Mutating a nanobody against a molybdopterin synthase subunit

The target was the molybdopterin synthase sulfur carrier subunit from Synechococcales.

Target sequence: MAVSADLPSQVQVRLFAGLREAMGWSEQLVELAPAADATPHQLWRQLGLQPAHPPAGVRVAINQQFATWDASLAAGDELAFLPPISGG

Starting nanobody, numbered sequentially along the chain: EVQLLESGGGEVQPGGSLRLSCAASGFTISDYVMSWYRQAPGKQREWVSTITYEGFKTYAESVKGRFTISRDNAKNTLYLQMSSLRAEDTAVYYCAARDPDYDEFVGPPYWGQGTLVTVKP

All structures here were modeled, and every statement about binding is a prediction drawn from them, not a measurement.

Trial 1 changed the binder's T to R at position 58 and P to V at position 100, and the variant was predicted to bind far more weakly than the starting design, the first incumbent. T58 in CDR2 had lightly touched target Q28, Q46 and L47, while P100 in CDR3 had brushed target Q50, P51 and A52. The variant could not be placed reliably, so its contacts were unknown.

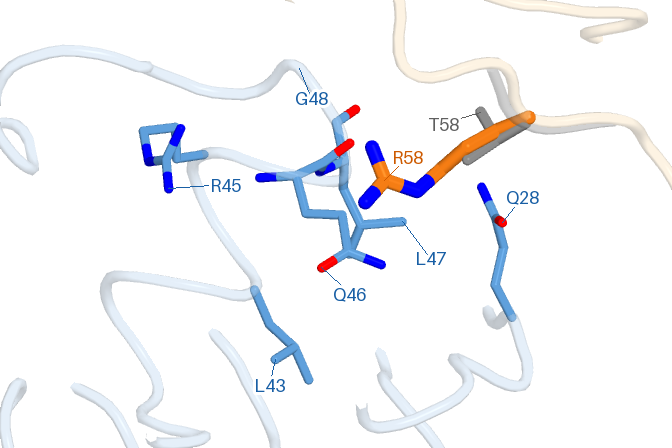
T to R at position 58, overlaid on the incumbent's pose, with the old side chain gray, the new one orange and target residues including Q28, Q46 and L47 blue. Throughout, dashed lines are the polar contacts of just the one model drawn; a bond that most other predictions lack is treated as absent in the text.

Trial 2, E to Y at position 54 and T to S at position 58, greatly underperformed in silico. E54 in CDR2 had formed a salt bridge with target R45, which a neutral tyrosine cannot do. Losing the charge was a plausible cause, although no dependable model emerged and the serine may have contributed.

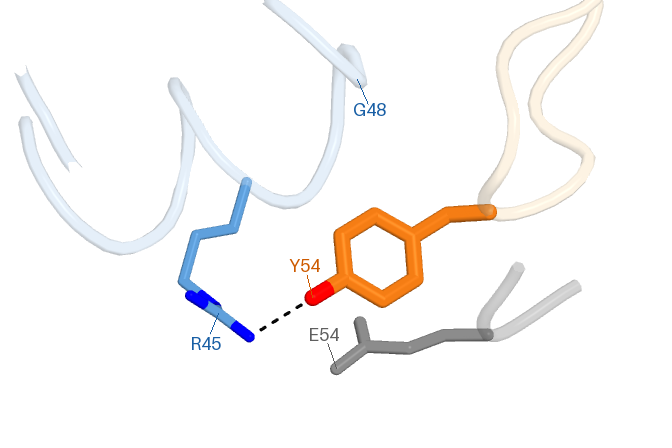
E to Y at position 54, beside target R45 and G48.

Trial 3 paired F to N at position 56 with T to Q at position 58, and predicted binding was far worse. The ring of F56 in CDR2 had rested against target Q46. The new geometry was uncertain, but a small, polar asparagine would offer less surface for that packing.

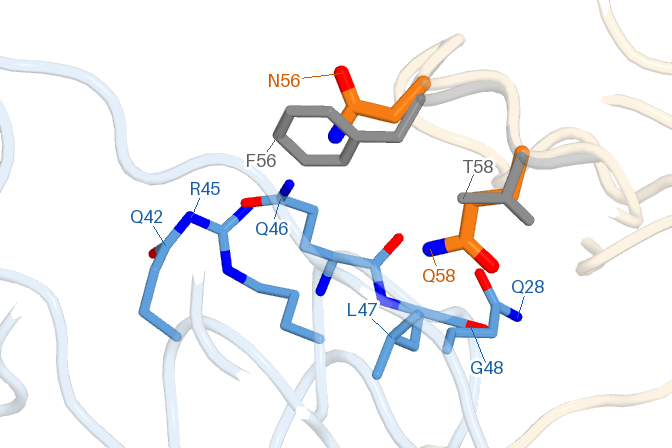
F to N at position 56 and T to Q at position 58, overlaid on the incumbent's pose near target Q28, Q42 and Q46.

In trial 4, T to H at position 52 and T to Y at position 58 gave a design predicted to bind much more weakly. Both CDR2 threonines had grazed the target stretch from R45 to G48. Rings might have crowded this surface, though there was no trustworthy pose to check.

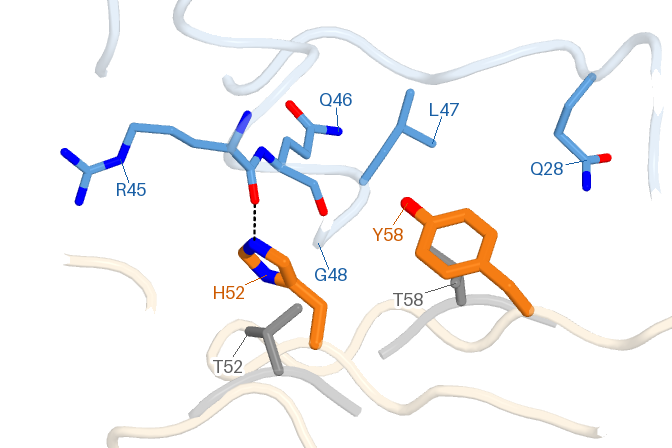
T to H at position 52 and T to Y at position 58, with target Q28 and R45 through G48.

Trial 5 introduced F to N at position 105 and G to F at position 107, and underperformed by a wide margin in silico. F105 in CDR3 had lain on a hydrophobic patch of target L19, P55, V58, P83 and P84, while G107 had just reached target A22. No clear binding mode was found. Asparagine probably suited that patch poorly, and replacing glycine may also have restricted the loop.

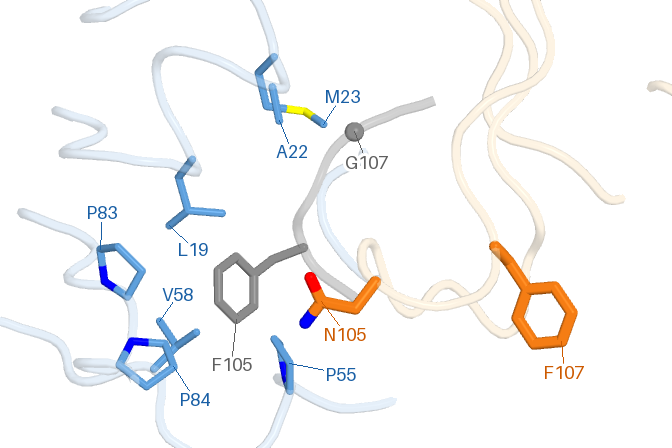
F to N at position 105 and G to F at position 107, overlaid on the incumbent's pose near target L19, A22, P55 and V58.

Trial 6, R to K at position 98 and Y to I at position 102, was predicted to bind worse. In CDR3, R98 had only skimmed target M23 and Q50, and Y102 had no persistent partner. With the variant's placement unresolved, these sparse contacts did not explain the decline.

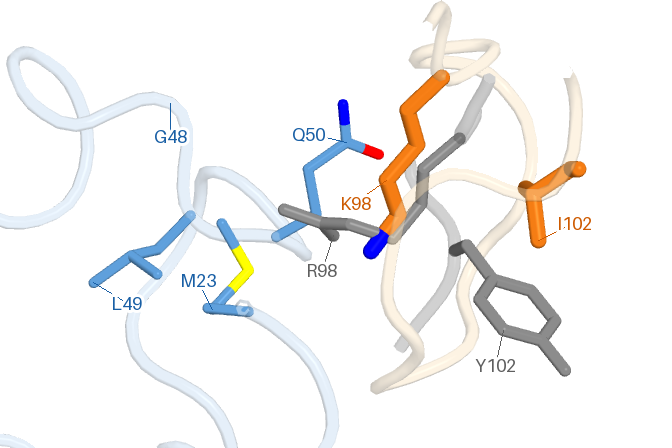
R to K at position 98 and Y to I at position 102, with target M23 and Q50.

Trial 7 combined V to P at position 33 with Y to A at position 102 and underperformed in silico. V33 in CDR1 had packed against target G48. Proline constrains the backbone and might have disturbed that fit, but the model was too uncertain to show it.

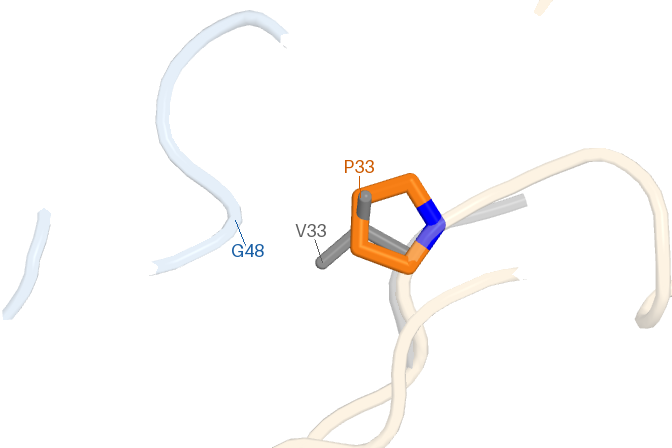
V to P at position 33, overlaid on the incumbent's pose beside target G48.

With P to N at position 100 and D to W at position 103, trial 8 was predicted to bind far worse. Binder P100 had made only glancing contacts and D103 no lasting ones, and the variant lacked a credible pose. The contacts offered no explanation, although both trials that replaced P100 fared badly, hinting that it shaped CDR3.

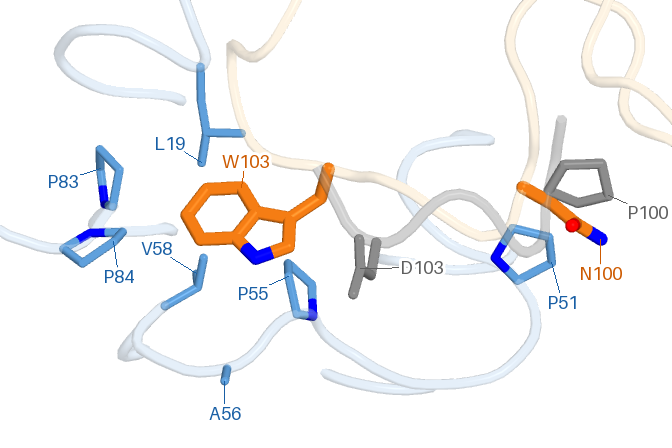
P to N at position 100 and D to W at position 103, overlaid on the incumbent's pose near target L19, P51 and P55.

Trial 9 made R to F at position 98 and D to Y at position 101, and predicted binding was much weaker. Binder R98 had been marginal to the interface, and D101 had made no consistent contact. The new rings could not be located with confidence, leaving the cause open. The starting design remained the incumbent.

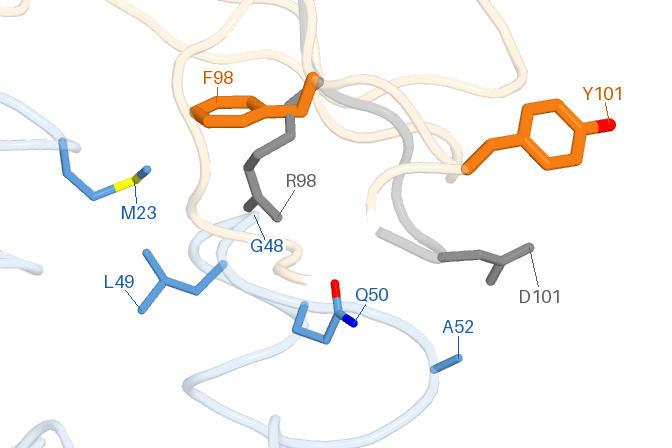
R to F at position 98 and D to Y at position 101, overlaid on the incumbent's pose near target M23, Q50 and A52.

Trial 10, F to Y at position 56 and F to I at position 105, was predicted to bind more tightly and became the incumbent. Y56 kept the packing on target Q46 and, now bearing a hydroxyl, added a hydrogen bond to target Q42. The smaller I105 still covered target P55, V58 and P84 but gave up P83 and L19, the latter now met by binder V106. The backbones of binder D99 and P100 gained hydrogen bonds to target Q50 and A52, respectively. Either mutation could have supplied the benefit.

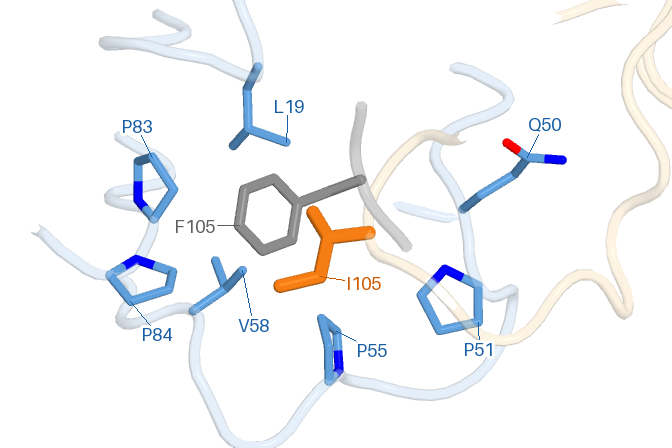
F to I at position 105, among target L19, P55, V58, P83 and P84.

Trial 11 tried T to Q at position 52 and T to V at position 58, and heavily underperformed the new incumbent in silico. Both threonines had sat in loose contact around target Q46 and L47, and the variant had no reliable pose. Valine matches threonine in size but lacks its hydroxyl, so lost polarity may have mattered, as may the longer glutamine.

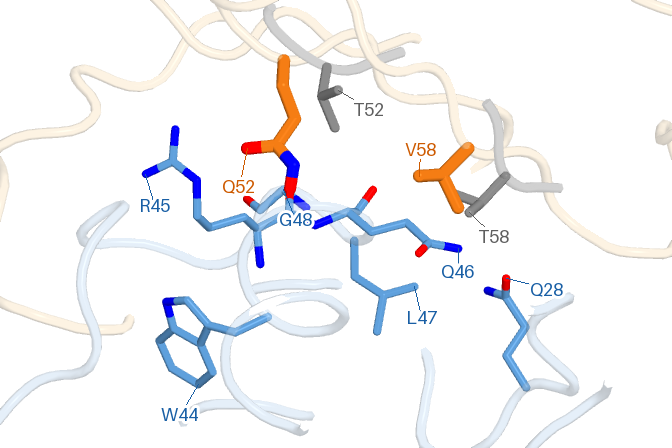
T to Q at position 52 and T to V at position 58, with target Q28, Q46 and L47.

In trial 12, R to W at position 98 and Y to S at position 102 outperformed the incumbent in silico, and both were carried forward. In the incumbent, R98 had hydrogen bonded to the backbone of target A22 and leaned on Q50. The broad W98 ring instead packed against target A22, M23 and Q50, while S102, like the tyrosine, hardly reached the target. Binder V33, T58 and I105 gained packing on target Q50, L47 and L19, respectively. This may have outweighed losing the D99 and P100 backbone bonds and the packing of framework Y37 on target M23.

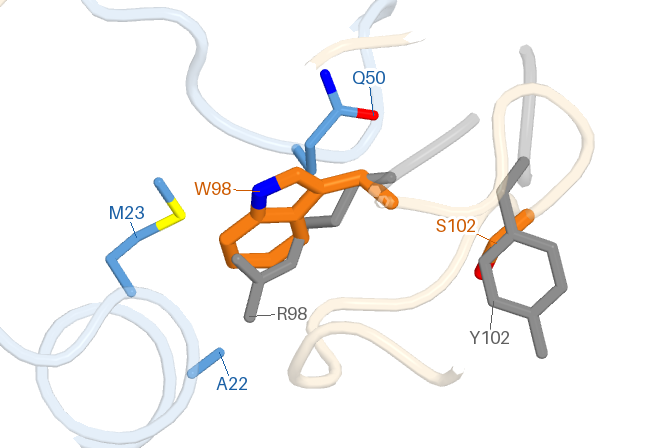
R to W at position 98 and Y to S at position 102, with target A22, M23 and Q50.

Trial 13, E to L at position 54 and T to V at position 58, was predicted to bind far more weakly. No convincing pose showed whether valine kept the threonine's packing on target L47. Leucine could not sustain the salt bridge to target R45, which, as in trial 2, suggested that the charge mattered.

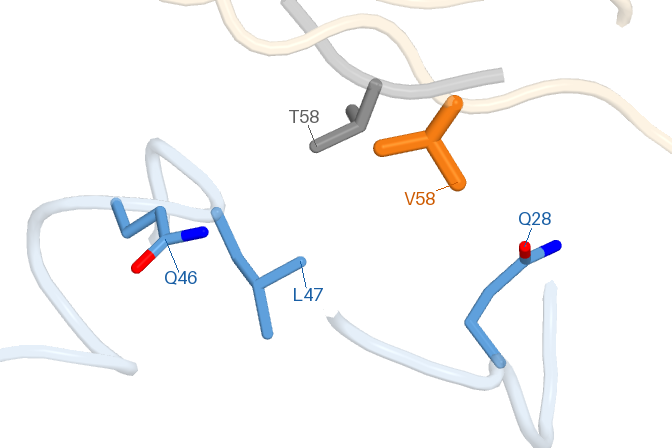
T to V at position 58, beside target Q28, Q46 and L47.

Trial 14 changed V to T at position 33 and T to N at position 52, and was predicted to bind much worse. N52 formed hydrogen bonds to the backbone of target R45 and Q46, T33 packed on target G48 instead of Q50, and the binder's D99 and P100 bonds returned. However, Y56 lost its bond to target Q42, and I105 left target P55. Burying polar groups costs them their contact with water, so the new bonds may not have repaid those losses.

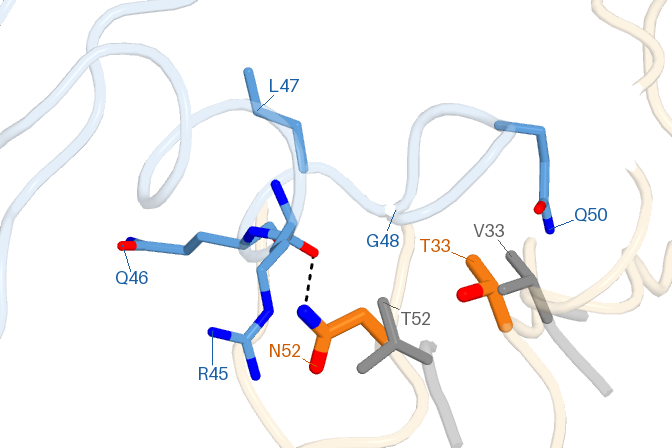
V to T at position 33 and T to N at position 52, with target R45, Q46, G48 and Q50.

Trial 15 brought Y to D at position 53 and Y to N at position 56, and greatly underperformed in silico. Binder Y53 had no stable contact, whereas Y56 had engaged target Q42 and Q46. The variant's placement was uncertain, but the result echoed trial 3 in suggesting a need for the ring at 56.

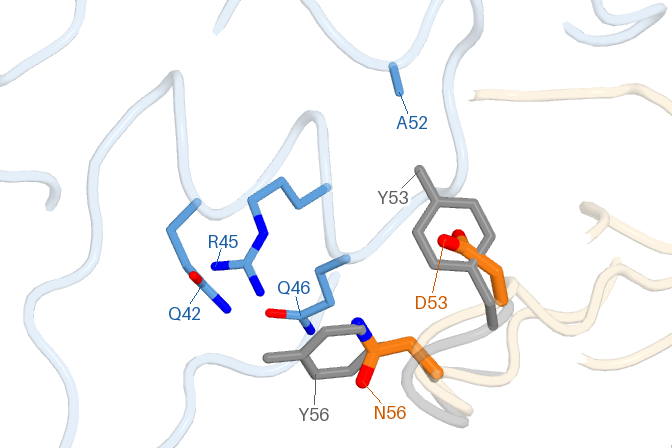
Y to D at position 53 and Y to N at position 56, overlaid on the incumbent's pose near target Q42, R45 and Q46.

For trial 16, Y to F at position 56 and P to R at position 108, predicted binding was weaker. F56 still lay against target Q46 but could not hydrogen bond to Q42, and R108 found no regular partner where proline had brushed target A22. Binder V106 gained packing on target A22 and M23, while V33 and W98 lost theirs on target Q50. This fitted a useful role for the hydroxyl without isolating it.

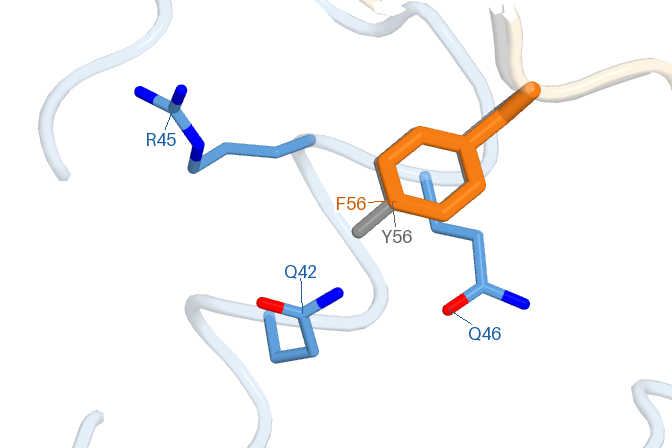
Y to F at position 56, beside target Q42, R45 and Q46.

Trial 17, I to V at position 105 and G to R at position 107, was predicted to bind worse. V105 retained target L19 and P55 and added V58, and R107 merely grazed target A22, as glycine had. Binder W98 lost its packing on target Q50, but Y37 and V106 gained contacts, so the interface gave no clear reason.

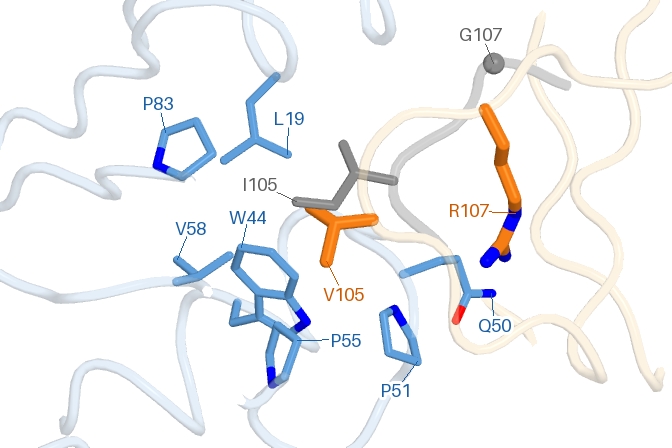
I to V at position 105 and G to R at position 107, with target L19, Q50, P55 and V58.

Trial 18 combined T to N at position 58 with W to R at position 98, and the design was predicted to bind better, so both were kept. N58 traded packing on target L47 for a hydrogen bond to the backbone of target Q46, which its short amide apparently suited. The restored R98 bonded to the backbone of target A22 and packed on Q50, giving up the ring's packing on A22 and M23. The binder's Y37 packing and D99 and P100 bonds returned, while V33 left target Q50 and I105 left target L19. Neither mutation could be credited alone.

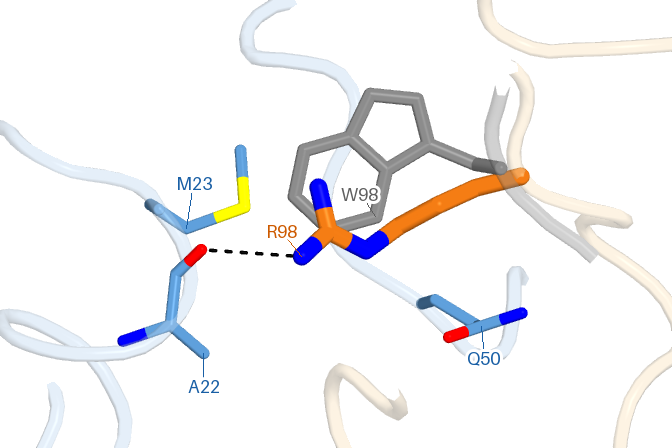
W to R at position 98, beside target A22, M23 and Q50.

The design from trial 18 was the best overall, predicted to bind far more tightly than the start, with moderate confidence in its modeled interface. It carried F to Y at position 56, T to N at position 58, Y to S at position 102 and F to I at position 105.

Final sequence: EVQLLESGGGEVQPGGSLRLSCAASGFTISDYVMSWYRQAPGKQREWVSTITYEGYKNYAESVKGRFTISRDNAKNTLYLQMSSLRAEDTAVYYCAARDPDSDEIVGPPYWGQGTLVTVKP

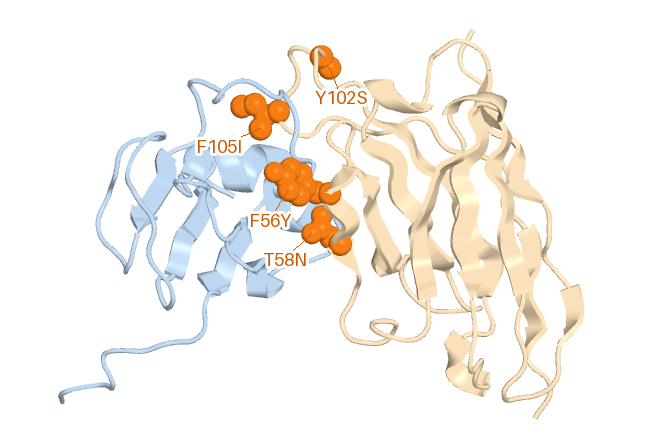
The final complex, with the target pale blue, the binder pale orange and the side chains that differ from the start as orange spheres.

Against this target, the predictions favored a CDR2 matched to the helix bearing Q42, R45 and Q46: an acid at binder position 54, a tyrosine at 56 that could both pack and hydrogen bond, and an asparagine at 58 reaching the backbone. In CDR3 they favored a hydrophobic I105 and V106 over target P55, V58, L19, A22 and M23, with R98, a small S102 and the loop's backbone gathered around target Q50. Tryptophan also appeared workable at 98. Framework Y37 met target M23, framework W47 covered target G24, W25 and Q28, and binder V33 rested on target G48.

The predictions disfavored designs that removed the binder's charge at 54, put asparagine at 56 or 105, or replaced V33, T52, P100 or G107. Every replacement tried at 58 other than asparagine accompanied a large predicted loss. Because mutations always came in pairs, these preferences were inferences, firmest where they recurred with different partners.